# Shaping a minibinder for a bacterial toxin

The target is a toxin from a type 1 toxin-antitoxin system of Pseudomonadota.

Target sequence: MATTHDIEARQVIHHAATQLADLDFMDQRTAQELSTMAEAVANLFMVVFYQAETGRATHGDFSEAMAAVRQTLKH

Starting binder, 89 residues: STALKFIKEFYRLIKKKAKKNPKKAIKYMLKMAQLLAKIWFILTGGSLEEFEKEYGFDEDDFDFDDDDEEFEEFEKEVYKSLLKLKKQR

Modelled complex:
């Protein structure tokens, strides 16, 4: 799946997520939870947009992205 | 890409919410995930009922006020863009 592994997109997603973890107005634990979930949601954006653009995303791609979101809830 | 544009705006909105109330930021991210999942099932012809059984969370846990108009507008833009992309396919 070329678009879900786009190096530029992954770098932007990771950079933005780490900026959430660096916010000094909240404790580190909360910042890490926000960063982890934001990255999971960003990956979900990528899967859903790829499906809309091409029809070539798989249910496995979607399930994996959603599992990442759900895992951050199990704190 | 189009996805990346929306991801950047999503992060900007979440940062603003997190500065005011980190718990609300988490709830808005969950709402966005639910919207994306609903769109996924629309795009793939799946059952929303099956989705809610397997991936759903309780909507009663959301306490949204009128001050999220910017996030609601963003959600509308995401939905519109995805349906437009499908039609152009």
């Amino acid at each position: 799946m070329a678009t879900t592994h786009d190096i530029e997109a992954r770098q932007v997603i990771h950079h933005a997520a780490t900026q959430l973890a660096d916010l000094d107005f909240m404790d580190q634990r909360t910042a890490q939870e926000l960063s982890t979930m934001a990255e999971a949601v960003a990956n979900l954006f990528m899967v859903v947009f790829y499906q809309a653009e091409t029809g070539r995303a798989t249910h496995g791609d979607f399930s994996e992205a959603m599992a990442a979101v759900r895992q951050t809830l199990k704190h | 890409s189009t996805a990346l544009k929306f991801i950047k705006e999503f992060y900007r909105l979440i940062k603003k919410k997190a500065k005011k109330n980190p718990k609300k930021a988490i709830k808005y991210m969950l709402k966005m995930a639910q919207l994306l999942a609903k769109i996924w099932f629309i795009l793939t012809g799946g059952s929303l009922e099956e989705f809610e059984k397997e991936y759903g969370f309780d909507e009663d846990d959301f306490d949204f006020d009128d001050d999220d108009e910017e996030f609601e507008e963003f959600e509308k833009e995401v939905y519109k863009s995805l349906l437009k992309l499908k039609k152009q396919r």

All structures and changes in binding described here are computed, not measured.

The binder's first helix lays Ile7, Phe10 and Tyr11 against a largely nonpolar target surface including Ile13, Ala38 and Phe45. Its second runs from target Leu34 to Phe62, and its third reaches target Met66 and Arg70. The fourth covers target Phe45 and Phe49, followed by the terminal Arg89.

Each candidate edits the current lead, the best binder so far. Residues belong to the binder unless marked as the target's.

## Y11M, M29W, Y55W, R89F

What do four new nonpolar side chains do? The candidate ranks lower. Met11 loses tyrosine's hydrogen bonds to the target backbone, Trp55 loses target Phe62 and Ser63, and Phe89 drops a hydrogen bond to the backbone of target Gln51. Trp29's new reach to target Val41 and Val69 apparently cannot compensate.

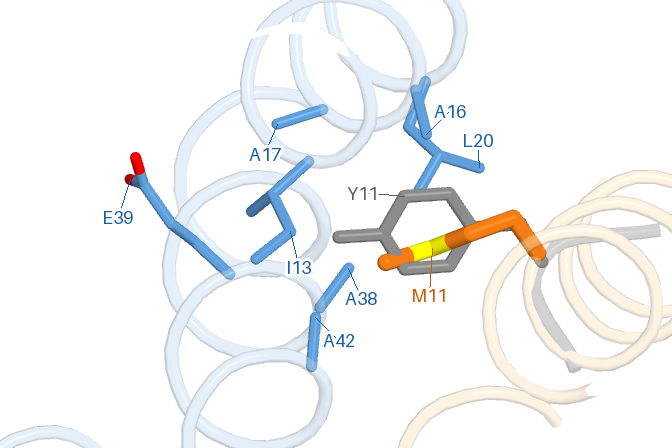
Y11M near target Ile13, Ala16 and Ala38, with the old side chain gray, the new orange and the target blue. In every panel, a dashed line is a polar contact in that particular model; the text counts only contacts that most of the models share.

## A3L, K8R, Y11F

How does this reworking of helix 1 fare? Predicted affinity increases, making this the current lead. Leu3 adds target Ala9 and Phe45 to alanine's contacts, while Arg8 stays against target Val12. Phe11 gives up its hydrogen bonds but gains target Ala17 and Leu20. Fuller nonpolar packing probably helps, though no edit is isolated.

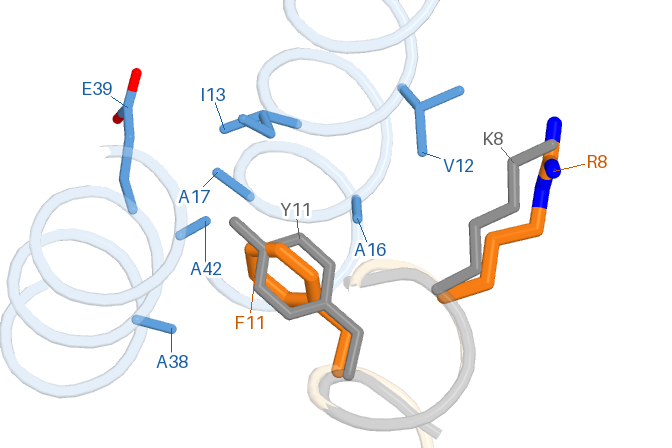
Y11F and K8R near target Val12, Ala16, Ala17 and Ala38.

## L4A, R12K, E54D, V78L

Do a trim and three conservative swaps matter? Computed binding stays about level, so the lead stands. Ala4 lets go of target Val12, Leu78 gains target Phe49, and Asp54's backbone hydrogen-bonds to target Arg70. Position 12 remains off the interface.

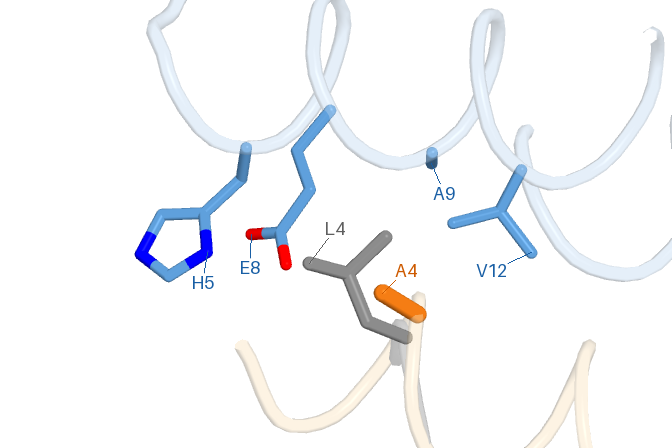
L4A beside target Glu8, Ala9 and Val12.

## S1I, F6V, I26R, L43G

What follows from these edits at the start and in helix 2? Computed binding goes down. Arg26 reaches the backbone of target Thr72 but abandons target Leu34. Gly43, lacking a side chain, loses target Gln51 and Ala52 and may loosen its helix. Val6 keeps target Phe49, and Ile1 finds no lasting partner.

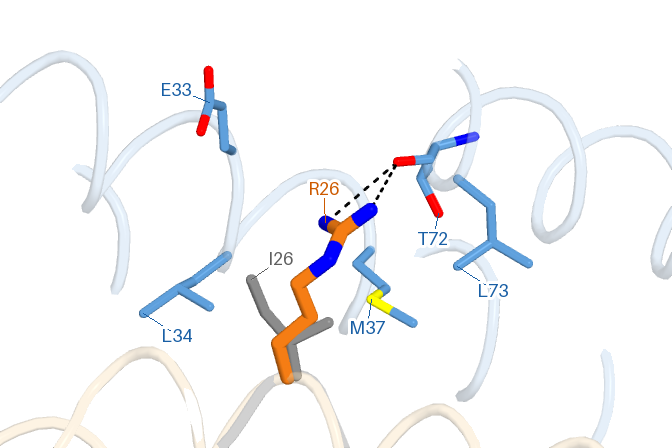
I26R among target Leu34, Met37 and Thr72.

## F6L, I26Y, L30F

What if one ring leaves helix 1 and two enter helix 2? The ranking hardly moves. Tyr26 keeps target Leu34 and Met37 and hydrogen-bonds to target Glu33, while Phe30 settles against target Leu73. Leu6 loses target Phe49, possibly cancelling those gains.

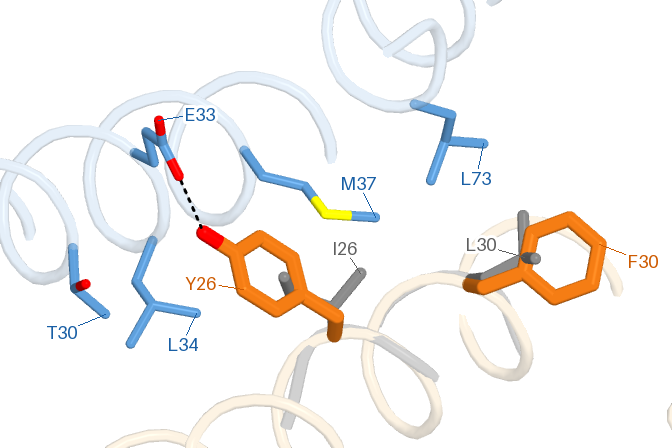
I26Y and L30F near target Glu33, Leu34, Met37 and Leu73.

## F10A, A37M, I39V

How does redistributing bulk work out? It is predicted to weaken binding. Phe10 covered target Ala38, Val41 and Phe45, whereas alanine only grazes the last. Met37 and Val39 keep their partners, so the missing ring is the likeliest cause.

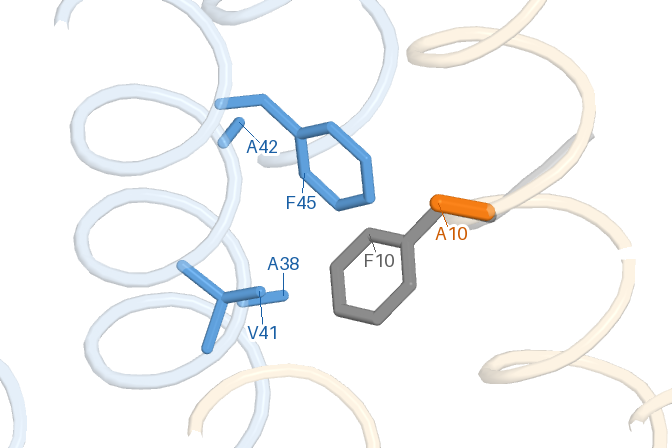
F10A facing target Ala38, Val41 and Phe45.

## L3V, I14T, F74I, R89A

What comes of four smaller side chains? Predicted affinity decreases. Val3 no longer reaches target Ala9, Ile74 leaves target Phe45, and Ala89 loses all of arginine's contacts. Position 14 stays marginal, so the cost probably lies among the other three.

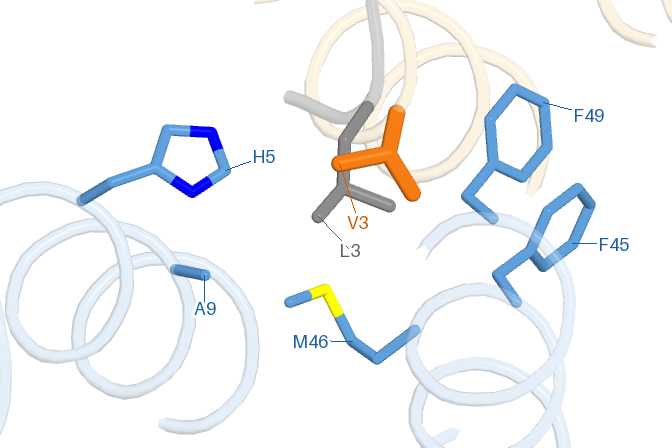
L3V near target Ala9, Phe45, Met46 and Phe49.

## L4F, K15E, E54P

Do a ring, a charge reversal and a proline shift the prediction? It stays about the same. Phe4 touches target Glu8, Ala9 and Val12 as leucine did, and Glu15 still meets target Leu23. Pro54 sheds only a faint contact with target Arg70.

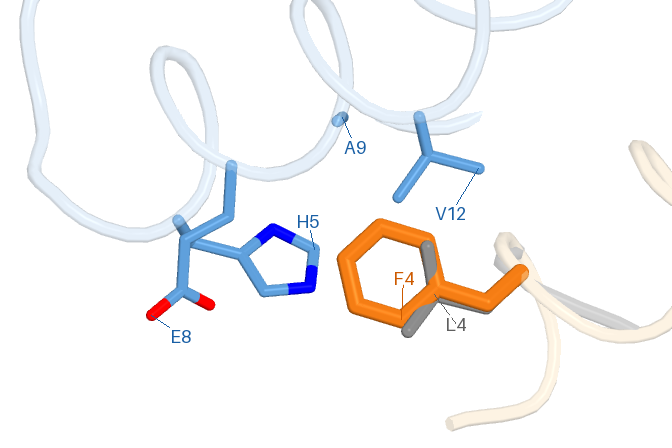
L4F beside target Glu8, Ala9 and Val12.

## L4M, F11W, L36Y

How do a methionine and two larger aromatics fare? They rank lower. Met4 keeps leucine's partners, but Trp11 trades target Ala42 for Glu39, and Tyr36 trades target Val48 for Val41. Phe10 also loses target Phe45, suggesting that the added bulk disturbs nearby packing.

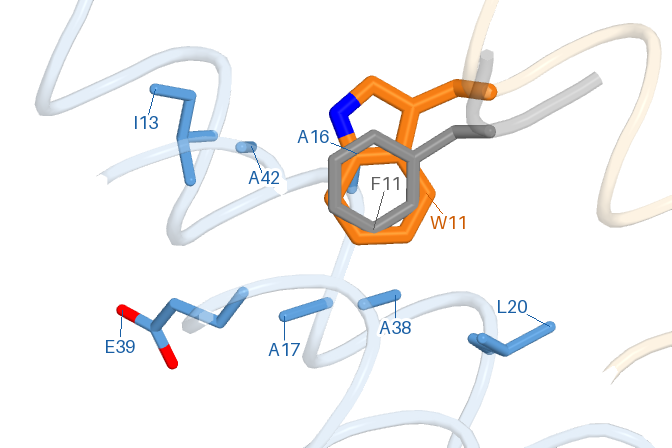
F11W among target Ala16, Leu20, Glu39 and Ala42.

## L3F, I39H, K86E

What about a phenyl ring and two polar replacements? Predicted affinity is essentially unchanged. Phe3 matches leucine's contacts, so this site seems to accept either. His39 loosens the contact with target Val48, and position 86 still only brushes target Ala52.

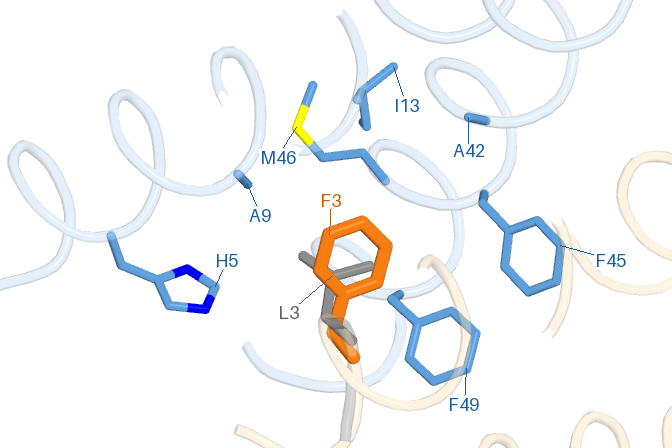
L3F near target Ala9, Phe45, Met46 and Phe49.

## F10Y, E54M, L82H

What do these edits across three helices achieve? They are predicted to diminish binding. Tyr10 retains its neighbours and hydrogen-bonds to the backbone of target Ala38, Met54's backbone bonds to target Arg70, and His82 exchanges target Val48 for Ala52. Burying polar groups may cost more than the new bonds return.

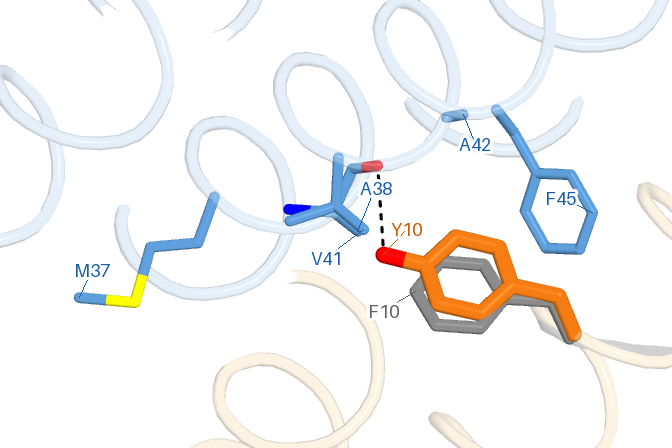
F10Y facing target Ala38, Val41, Ala42 and Phe45.

## I14S, P22R, I26V, L36I

What happens when three branched residues and a proline change? Computed binding goes down. Val26 loses target Leu34, and Ser14 loses a faint touch on target Leu20. Arg22 keeps target Thr30, and Ile36 keeps target Leu44, Phe45 and Val48. These modest shifts do not clearly explain the result.

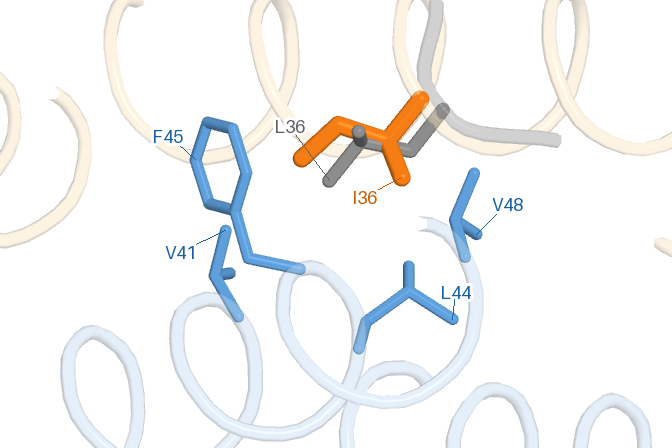
L36I against target Leu44, Phe45 and Val48.

## A25F, I26V, A33Y

Does growing two alanines while trimming an isoleucine register? The candidate ranks about level with the lead. Phe25 covers target Leu20 and the Leu34 that Val26 releases. Tyr33 engages target Met66, Val69 and Arg70, which alanine hardly reached. Contacts lost along helix 1 may offset this.

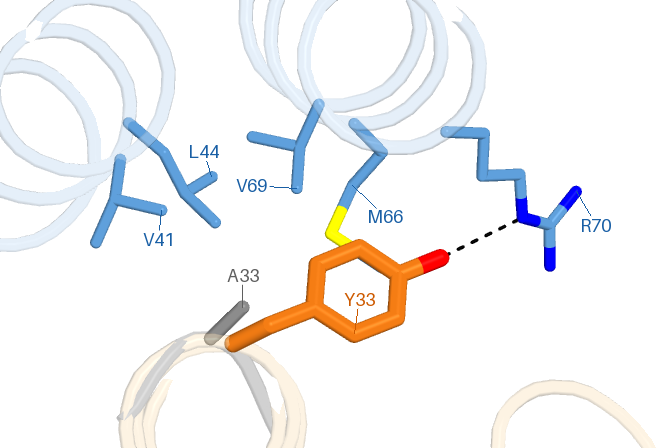
A33Y near target Met66, Val69 and Arg70.

## M29R, W40Q, L85I

How do two polar residues in helix 2 and an isoleucine in helix 4 fare? Predicted affinity decreases sharply. Gln40 keeps target Gln51 and Phe62 but loses target Ala57, Thr58 and His59. Arg29 brings charge to a nonpolar patch and loses target Leu34 and Ala38. Ile85 retains its contacts, so the other two are the likelier causes.

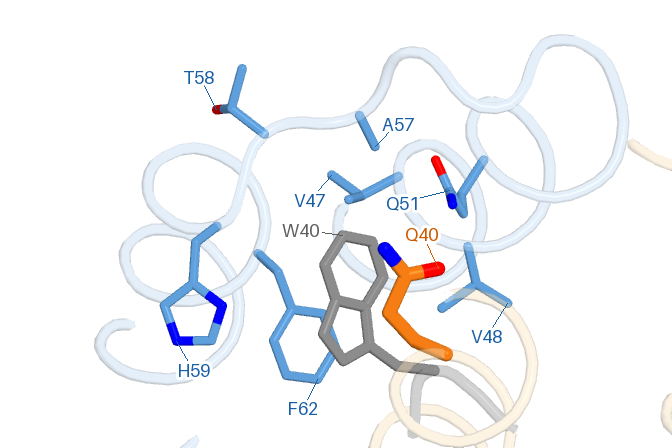
W40Q near target Gln51, Thr58, His59 and Phe62.

## L4A, W40Y, L82A, L83M

What do two alanines, a smaller ring and a methionine do? They are predicted to strengthen binding, and all carry into the new lead. Tyr40 keeps target Gln51 and Phe62 and, though covering less than tryptophan, hydrogen-bonds to the backbone of target Thr58. Ala4 releases target Val12, perhaps letting Ser1 form its new hydrogen bonds with target Asp6 and Glu8, although L4A brought no gain in an earlier combination. Ala82 withdraws from target Val48, and Met83 stays off the interface. No single edit can take the credit.

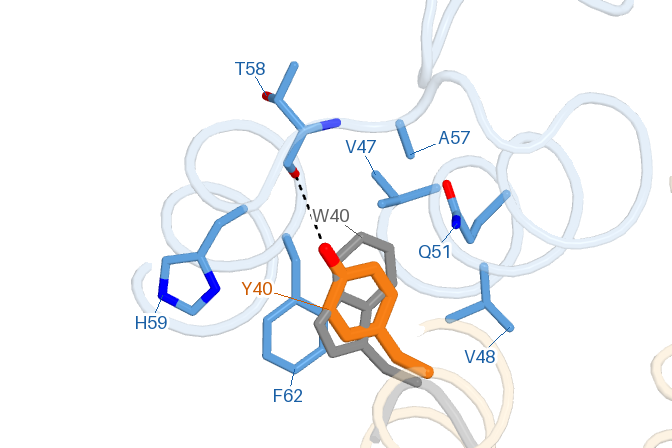
W40Y near target Gln51, Thr58 and Phe62.

## A4K, F10M, P22M, R89V

How does the new lead take these four edits? The candidate ranks lower. Lys4 forms a salt bridge with target Glu8 and Met22 adds target Leu34, but Ser1's hydrogen bonds disappear. Met10 trades target Ala38 for Ala42, and Val89 leaves the target altogether. The losses apparently dominate.

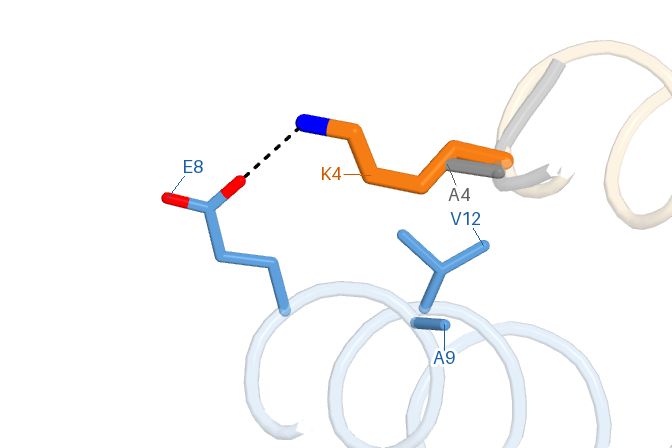
A4K beside target Glu8, Ala9 and Val12.

## L35S, F41Y, G56A

Do two hydroxyls and a loop methyl matter? Computed binding holds about steady, and the lead stays. Tyr41 rests against target Phe62 as phenylalanine did, while positions 35 and 56 remain clear of the target.

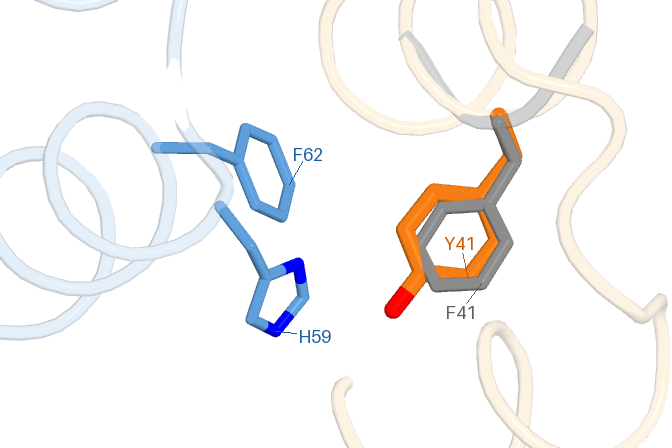
F41Y beside target His59 and Phe62.

## The resulting design

The best design carries A3L, L4A, K8R, Y11F, W40Y, L82A and L83M. It ranks higher than the start, with a confidently predicted interface.

Final sequence: STLAKFIREFFRLIKKKAKKNPKKAIKYMLKMAQLLAKIYFILTGGSLEEFEKEYGFDEDDFDFDDDDEEFEEFEKEVYKSAMKLKKQR

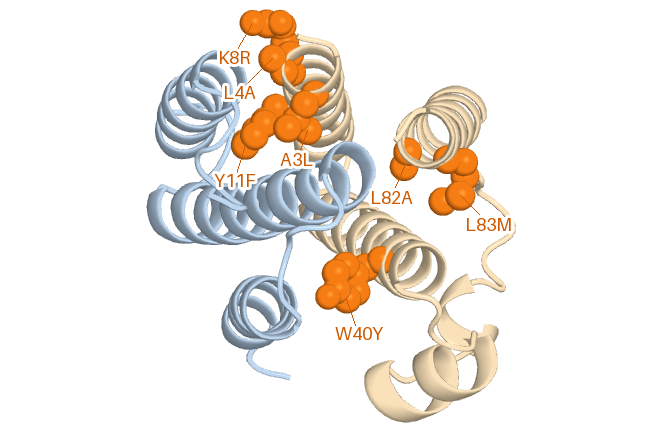
The final complex, target pale blue and binder pale orange, with side chains that differ from the start as orange spheres.

## What this target wants

Because edits came in groups, these preferences are inferences. The predictions favor nonpolar cover of the target surface around Ala38, Val41, Phe45 and Phe49: leucine or phenylalanine at binder position 3, phenylalanine at 10 and 11, methionine at 29 and leucine at 36.

They also favor an aromatic at 40, with tyrosine able to bond to the backbone of target Thr58, and arginine at 89 reaching the backbone of target Gln51. Positions 4 and 82 can be as small as alanine.

The predictions argue against replacing Phe10 or Arg89, since every candidate that did so ranks lower. They also disfavor larger rings at 11 and 36, and especially arginine at 29 combined with glutamine at 40. An added hydrogen bond or salt bridge does not by itself ensure stronger predicted binding.